Student: How does an antibody grip a surface where acidic side chains, which are costly to strip of water, sit among tyrosines and amides? The target is a bacterial HicB-like antitoxin domain-containing protein, and the binder is an Fv with heavy (HC) and light (LC) chains.

Target: MSYKIDVVIEKDADGYYAYCPALKGCQTQGDTLEEVQANIKEAIELYLSTLSEEEKQALQKQEVLTMTLEMQVA

Starting binder: VH: QVQLVQSGAEVKKPGASVKVSCKGSGYDFTRYFMHWVRQAPGQRLEWIGEIYPKHENARYNQKFKGRVTLTVDISASTAYMELSSLRSEDTAVYYCARGRRKLKALDIWGQGTLVTVSS VL: DVVMTQSPLSLPVTPGEPASISCRSSQSIDDSRSYIYLNWYLQKPGQSPQLLIYGVSNRFSGVPDRFSGSGSGTDFTLKISRVEAEDVGVYYCMQLSIGLSTFGQGTKVEIK

Structure prediction before any mutation:
């Protein structure tokens, strides 16, 4: 059974950070985008392997929605 | 200079809690993982967990899950490790260590905080 | 959990002689991601651990070239080509590739 997990990737001057909004504590880092993408896949696999079937089904009932808003401030 | 400076030694009784602080300086505190590692007398190093300060997102060694809480105060550039329900086997030196961009390398370590649990 | 087993646990050496420390994992930490997160630390007497080697074989900044790391799969080695008096302390391997990060038991290097 496959699971769709949303990932947020943040880049700064020191590299990449990635985390999963739906999976508390599932996170990683890397020097390149390719590296952090590989690492977050491993982190997700580990996280899911620790969950019961009941917990996994609870995850599938949740949605993560993202949007981008352009705001002007003083 | 990048530094991690920890709070001083603590003596506690079984059943109490302890909170160790780790102040980072010389770098952007919010963009690096902070790891916690302990070392009981004569024993190996043991990984406790990690926290990413920007999101206060923590991951724990299951051995300690339920007794350990990792937090940060970003305005003070300080990480905290709180360990509750202390036992004599929790007597150890507790270290904080910064996670560097060279992938999971713990490149800067604090000086260590001795926590002694005795009746 | 991945168990890291070091040998020897105690290593008395004469200055100028080579030293070799083995670290074996209970399962392969060499996965399909092309990244092996296996580090070596030195804890000198009375000090905090310090990073020596990361990613199996990469020397950290300021680490002398007499230190080298190698290995793959389950078997990893730290070598000191010529031990100096300042190299005494406990050496730890650490894996961060799979699951919880875990350390070896440590290898105490001392001058005999």

Tutor: Every structure and binding effect here is predicted rather than measured. Numbering is sequential along each chain. Initially, HC CDR-H1 and CDR-H2 cover the target's strands around Y17 and Q27, HC R31 pairs with target loop residues D12 and D14, and LC CDR-L1 meets the helix bearing E35, N39 and E42.

Student: Would HC Y52E/K54I lose grip on the target?

Tutor: Yes, its predicted grip loosens. In CDR-H2, HC Y52 rests against target Y17 and HC K54 forms a salt bridge with target E10. The design has no reliable pose, but losing a positive charge and adding a negative one probably suits this acidic surface poorly.

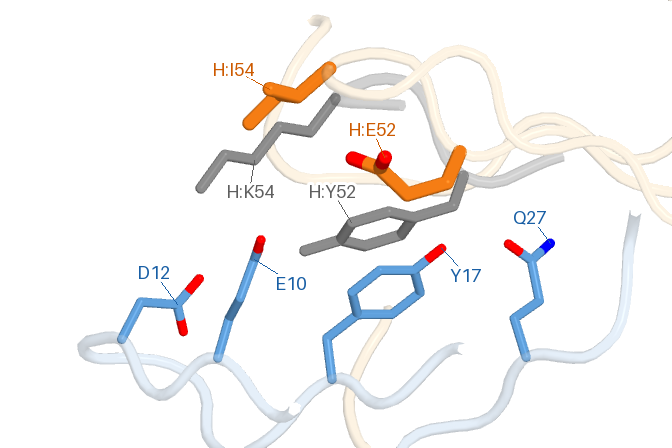
HC Y52E/K54I near target E10 and Y17, with old side chains gray, new ones orange and target residues blue. The close-ups each come from a single predicted structure, whose polar contacts are dashed; the discussion ignores those that don't recur across predictions.

Student: What does HC Y52E/A58E do to affinity?

Tutor: It reduces predicted affinity. The ring against target Y17 goes again, and HC A58, which grazes target G25 and Q27, becomes acidic. Charge repulsion is plausible, though the new placement is uncertain.

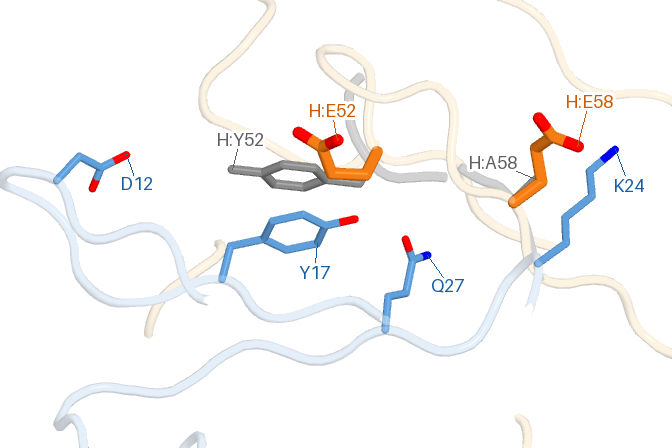
HC Y52E/A58E near target Y17, K24 and Q27.

Student: Does HC Y52R/N57R improve recognition?

Tutor: No, predicted recognition worsens. HC N57 hydrogen-bonds to target Y17, Q27 and the G25 backbone, a network that a long arginine may not fit. No dependable pose emerges, and the start remains the running best.

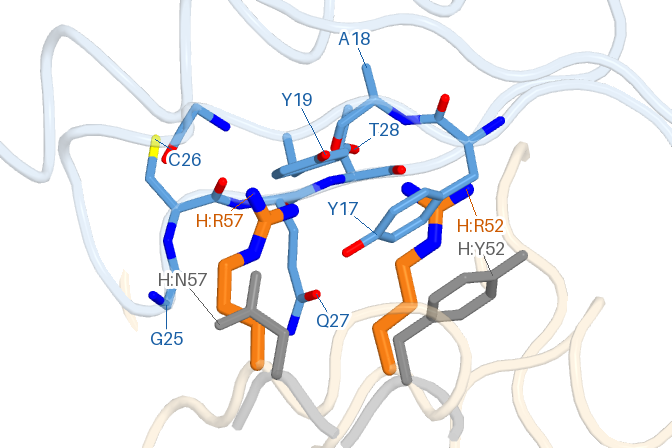
HC Y52R/N57R laid onto the earlier pose, near target Y17, G25 and Q27.

Student: Is HC L103N with LC I98N a gain-of-binding design?

Tutor: Yes, the predicted gain is large. In CDR-L3, LC I98 only brushes target E42, whereas asparagine hydrogen-bonds to target T28, N39 and E42 and sits against A43. In CDR-H3, HC N103 adds a backbone hydrogen bond to target D31, while LC R33 loses its bond to target N39. An amide, both donor and acceptor, seems well suited to the polar patch by the helix, though neither replacement is tested alone. This becomes the running best.

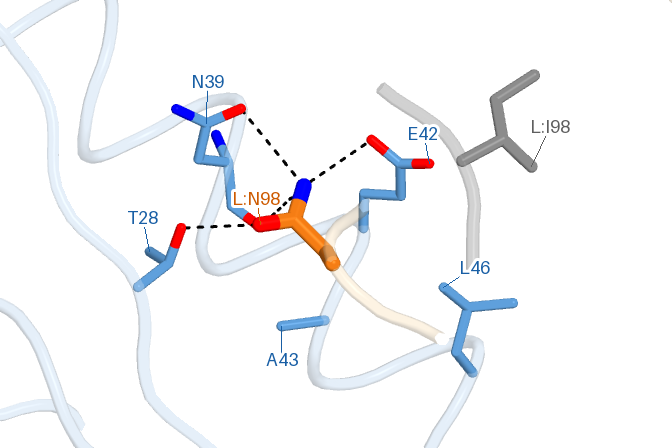
LC I98N, with the old binder laid onto the new pose, near target T28, N39 and E42.

Student: How would HC R101N/K102R change engagement?

Tutor: It weakens modelled engagement. HC R101 forms a salt bridge with target D12 and lies along D14, Y17 and Q29; asparagine still reaches D14 and Q29 but loses the bridge. HC R102 pairs with target D31 but gives up lysine's contacts with target A13, D14 and G15. The new charge pair apparently cannot repay these losses.

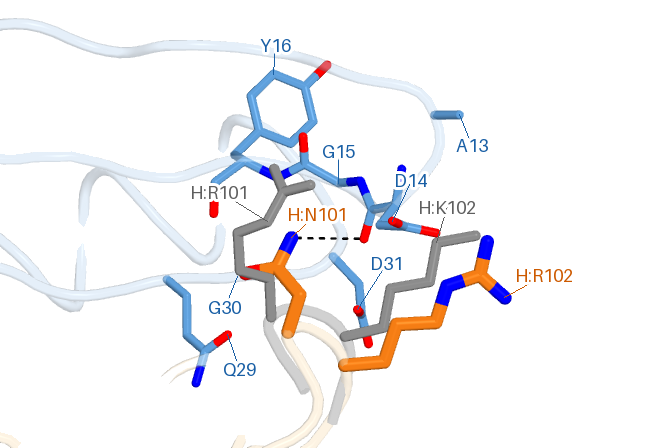
HC R101N/K102R near target D14, Q29 and D31.

Student: After HC R100K with LC Y37I, does the binder attach better?

Tutor: No, it is predicted to attach far less well, with no trustworthy pose. Beforehand, HC R100 hardly reaches target Q29, while LC Y37 hydrogen-bonds to target E35 and N39. Isoleucine cannot make those bonds, and the arginine might support CDR-H3's shape, but this pair cannot separate the effects.

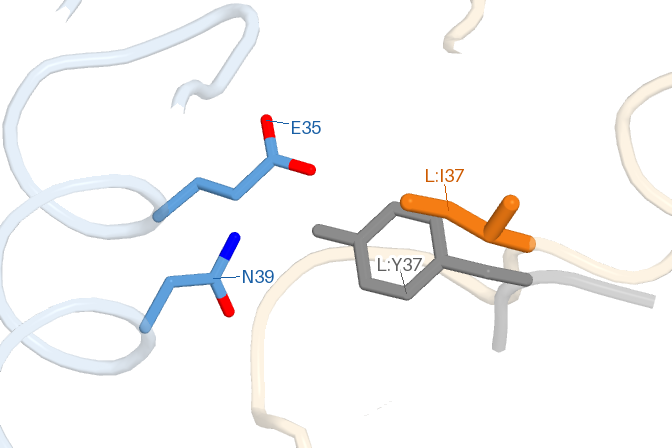
LC Y37I near target E35 and N39.

Student: Would HC Y52L/R101Q lose grip?

Tutor: Yes, its computed grip loosens greatly. It removes both the aromatic ring against target Y17 and the charge facing target D12. The pose is unresolved, so the loss of two anchors is only a likely explanation.

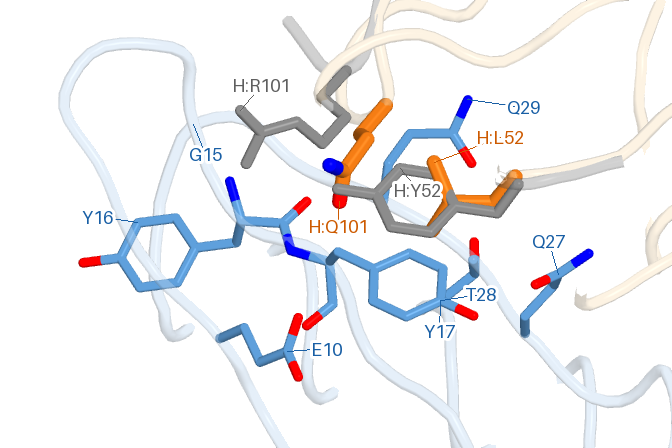
HC Y52L/R101Q laid onto the earlier pose, near target G15, Y17 and Q29.

Student: What does HC H55V/R59N do to affinity?

Tutor: It sharply reduces expected affinity. HC H55 hydrogen-bonds to target E10 and nestles against Y17 and Y19, while HC R59 touches target G25. Valine offers neither histidine's flat ring nor its polar nitrogens, which may matter, although the design cannot be placed reliably.

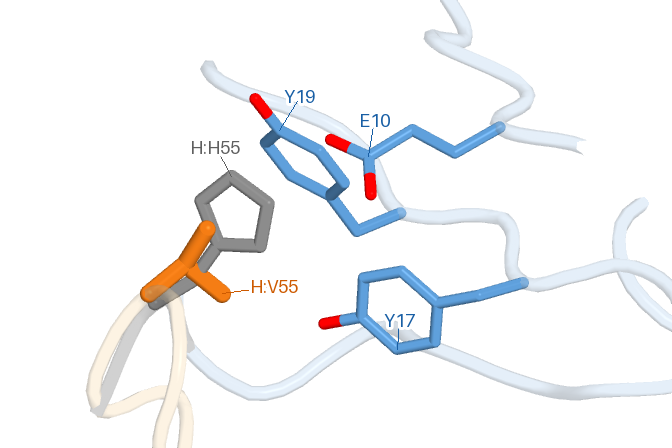
HC H55V near target E10, Y17 and Y19.

Student: Does HC Y32D with LC S101N improve recognition?

Tutor: Yes, predicted recognition improves. HC Y32 in CDR-H1 only skims target D14, and neither its replacement nor either residue at LC 101 holds a steady target contact. HC R31 gains a salt bridge to target D14, while HC N103 loses its bond to target D31. The contacts do not clearly explain the gain, but both replacements enter the running best.

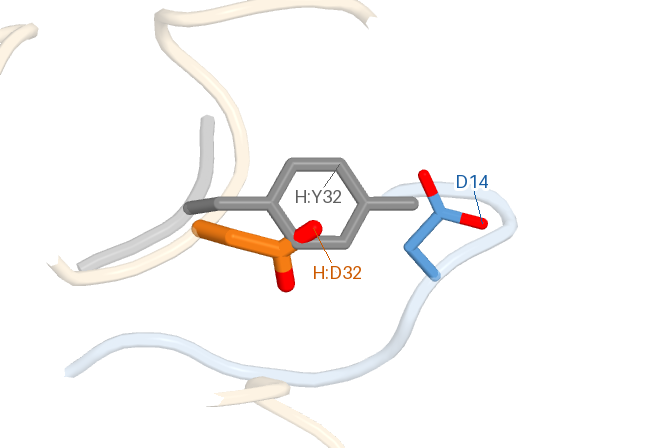
HC Y32D near target D14.

Student: Should HC R59W with LC G99Y count as a gain of binding?

Tutor: No, it loses predicted binding. HC W59 keeps the contact with target G25 and adds Y47. LC Y99 leans on target A43 and L46, where glycine scarcely reaches L46. However, neighbouring LC N98 loses a hydrogen bond and packing with target N39, so the added bulk may disturb a better polar fit.

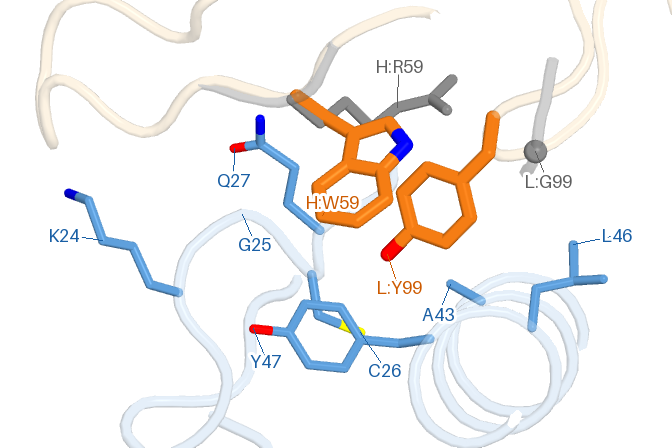
HC R59W and LC G99Y near target G25, A43, L46 and Y47.

Student: How would HC R31S/R101Y change engagement?

Tutor: It weakens computed engagement. HC R31 pairs with target D12 and D14, and HC R101 with D12. Serine hardly reaches that loop, and tyrosine lies against target D14, G15 and Q29 without supplying charge. New hydrogen bonds from HC K102 and K104 apparently do not compensate.

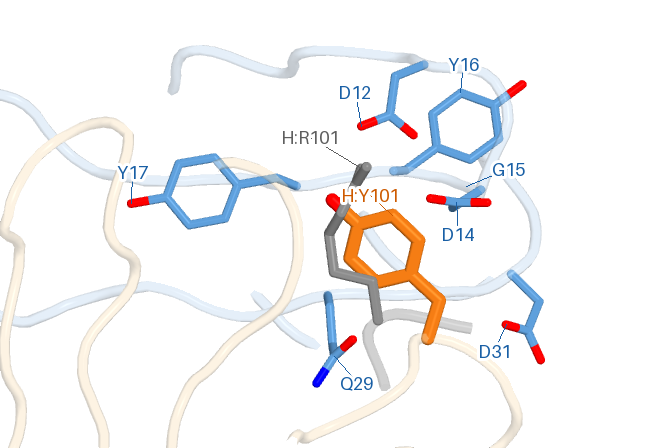
HC R101Y near target D12, D14 and Q29.

Student: Does the binder attach better after HC A58H/R101S?

Tutor: No, it is expected to attach far less well. HC 58 stays marginal beside target G25 and Q27. HC S101 hydrogen-bonds to target Q29 and the D14 backbone but loses the D12 salt bridge, and HC R31 loses its bridge to target D14. This again suggests that the acidic loop needs positive partners.

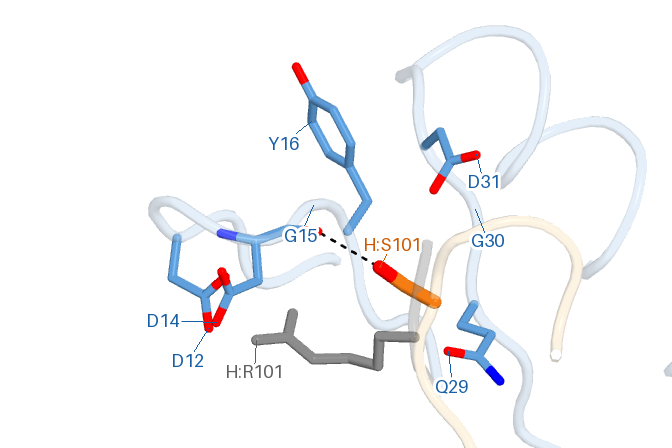
HC R101S near target D12, D14 and Q29.

Student: Would LC Y35D/Y37F lose grip?

Tutor: Yes, its modelled grip loosens. LC Y35 rests on target E35, whereas aspartate puts negative charge near target D31 and E35. LC F37 lacks the hydroxyl that bonds to target E35 and N39, and LC N98 also loses a bond to N39. Repulsion, lost bonds or both could be responsible.

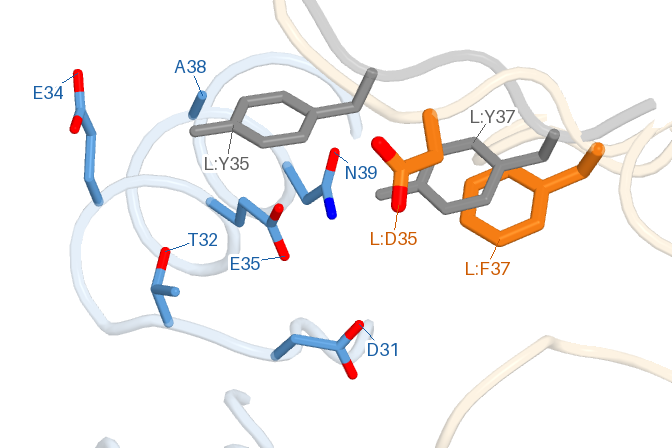
LC Y35D/Y37F near target D31, E35 and N39.

Student: What does HC N57L with LC R33Y do to affinity?

Tutor: It reduces predicted affinity. HC L57 keeps its backbone bond to target Q27 and touches Y19, but loses asparagine's side-chain network. LC Y33 trades a salt bridge with target E42 for contact with A38. Both exchange polar pairing for packing, seemingly a poor bargain here.

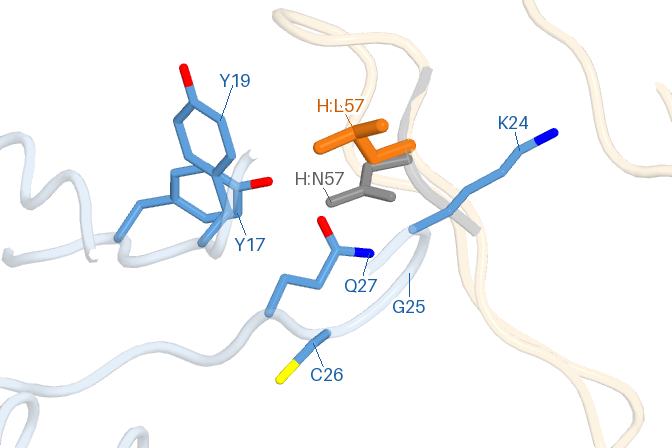
HC N57L near target Y17, Y19, G25 and Q27.

Student: Does HC N103L with LC Y37I improve recognition?

Tutor: Yes, modelled recognition improves, and both replacements are kept. Neither residue at HC 103 steadily contacts the target, and LC I37 gives up the bonds to target E35 and N39. Elsewhere, HC K104 gains a salt bridge to target D31 and LC Y35 settles against target N39, but HC R31 loses its bridge to target D12 and HC D32 nears the like-charged target D14. These mixed shifts leave the gain unexplained. They do show that LC I37 can be accommodated, so its earlier poor showing may reflect HC R100K or the different background.

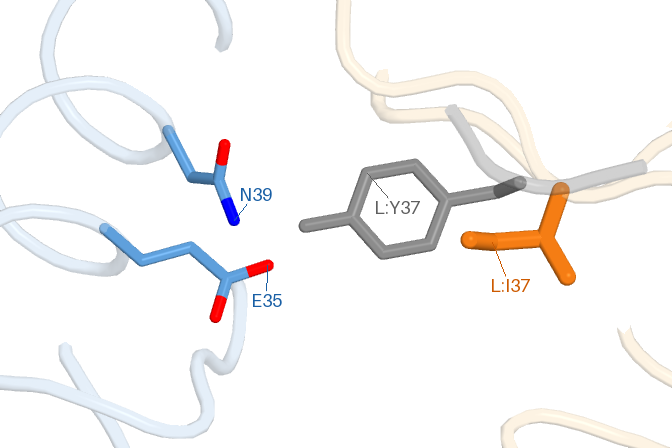
LC Y37I near target E35 and N39.

Student: Which design is best overall?

Tutor: That last one, which has a confidently modelled interface and is predicted to bind far better than the start. It carries HC Y32D and LC Y37I/I98N/S101N, with HC 103 back to leucine.

Final binder: VH: QVQLVQSGAEVKKPGASVKVSCKGSGYDFTRDFMHWVRQAPGQRLEWIGEIYPKHENARYNQKFKGRVTLTVDISASTAYMELSSLRSEDTAVYYCARGRRKLKALDIWGQGTLVTVSS VL: DVVMTQSPLSLPVTPGEPASISCRSSQSIDDSRSYIILNWYLQKPGQSPQLLIYGVSNRFSGVPDRFSGSGSGTDFTLKISRVEAEDVGVYYCMQLSNGLNTFGQGTKVEIK

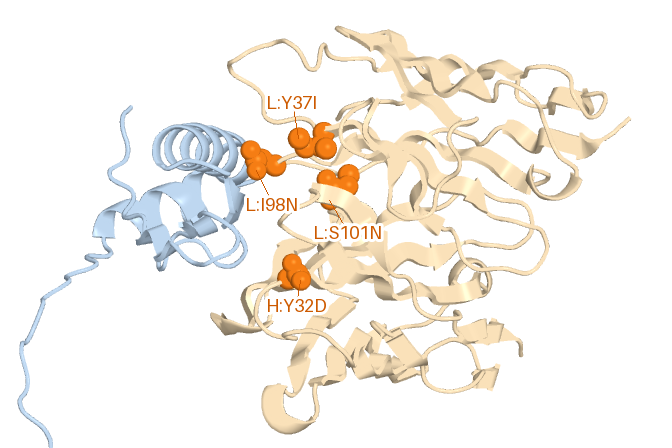
The final complex, with the target pale blue, the binder pale orange and side chains that differ from the start as orange spheres.

Student: So what does this target want from a binder?

Tutor: The replacements come in pairs, so individual roles are inferences. The predictions favor positive side chains facing the target's acids: HC R31 and R101 at the D12 and D14 loop, HC K54 at E10, and HC K104 at D31. They favor rings at HC F33, Y52 and H55 around target Y17. They also favor short amides where hydrogen-bond partners cluster, with HC N57 by target Q27 and LC N98 among target T28, N39 and E42. LC 37 need not keep its hydroxyl.

They disfavor acids at HC 52 or LC 35, removing the charge at HC 101, bulky rings together at HC 59 and LC 99, and trading a fitted polar network for packing alone.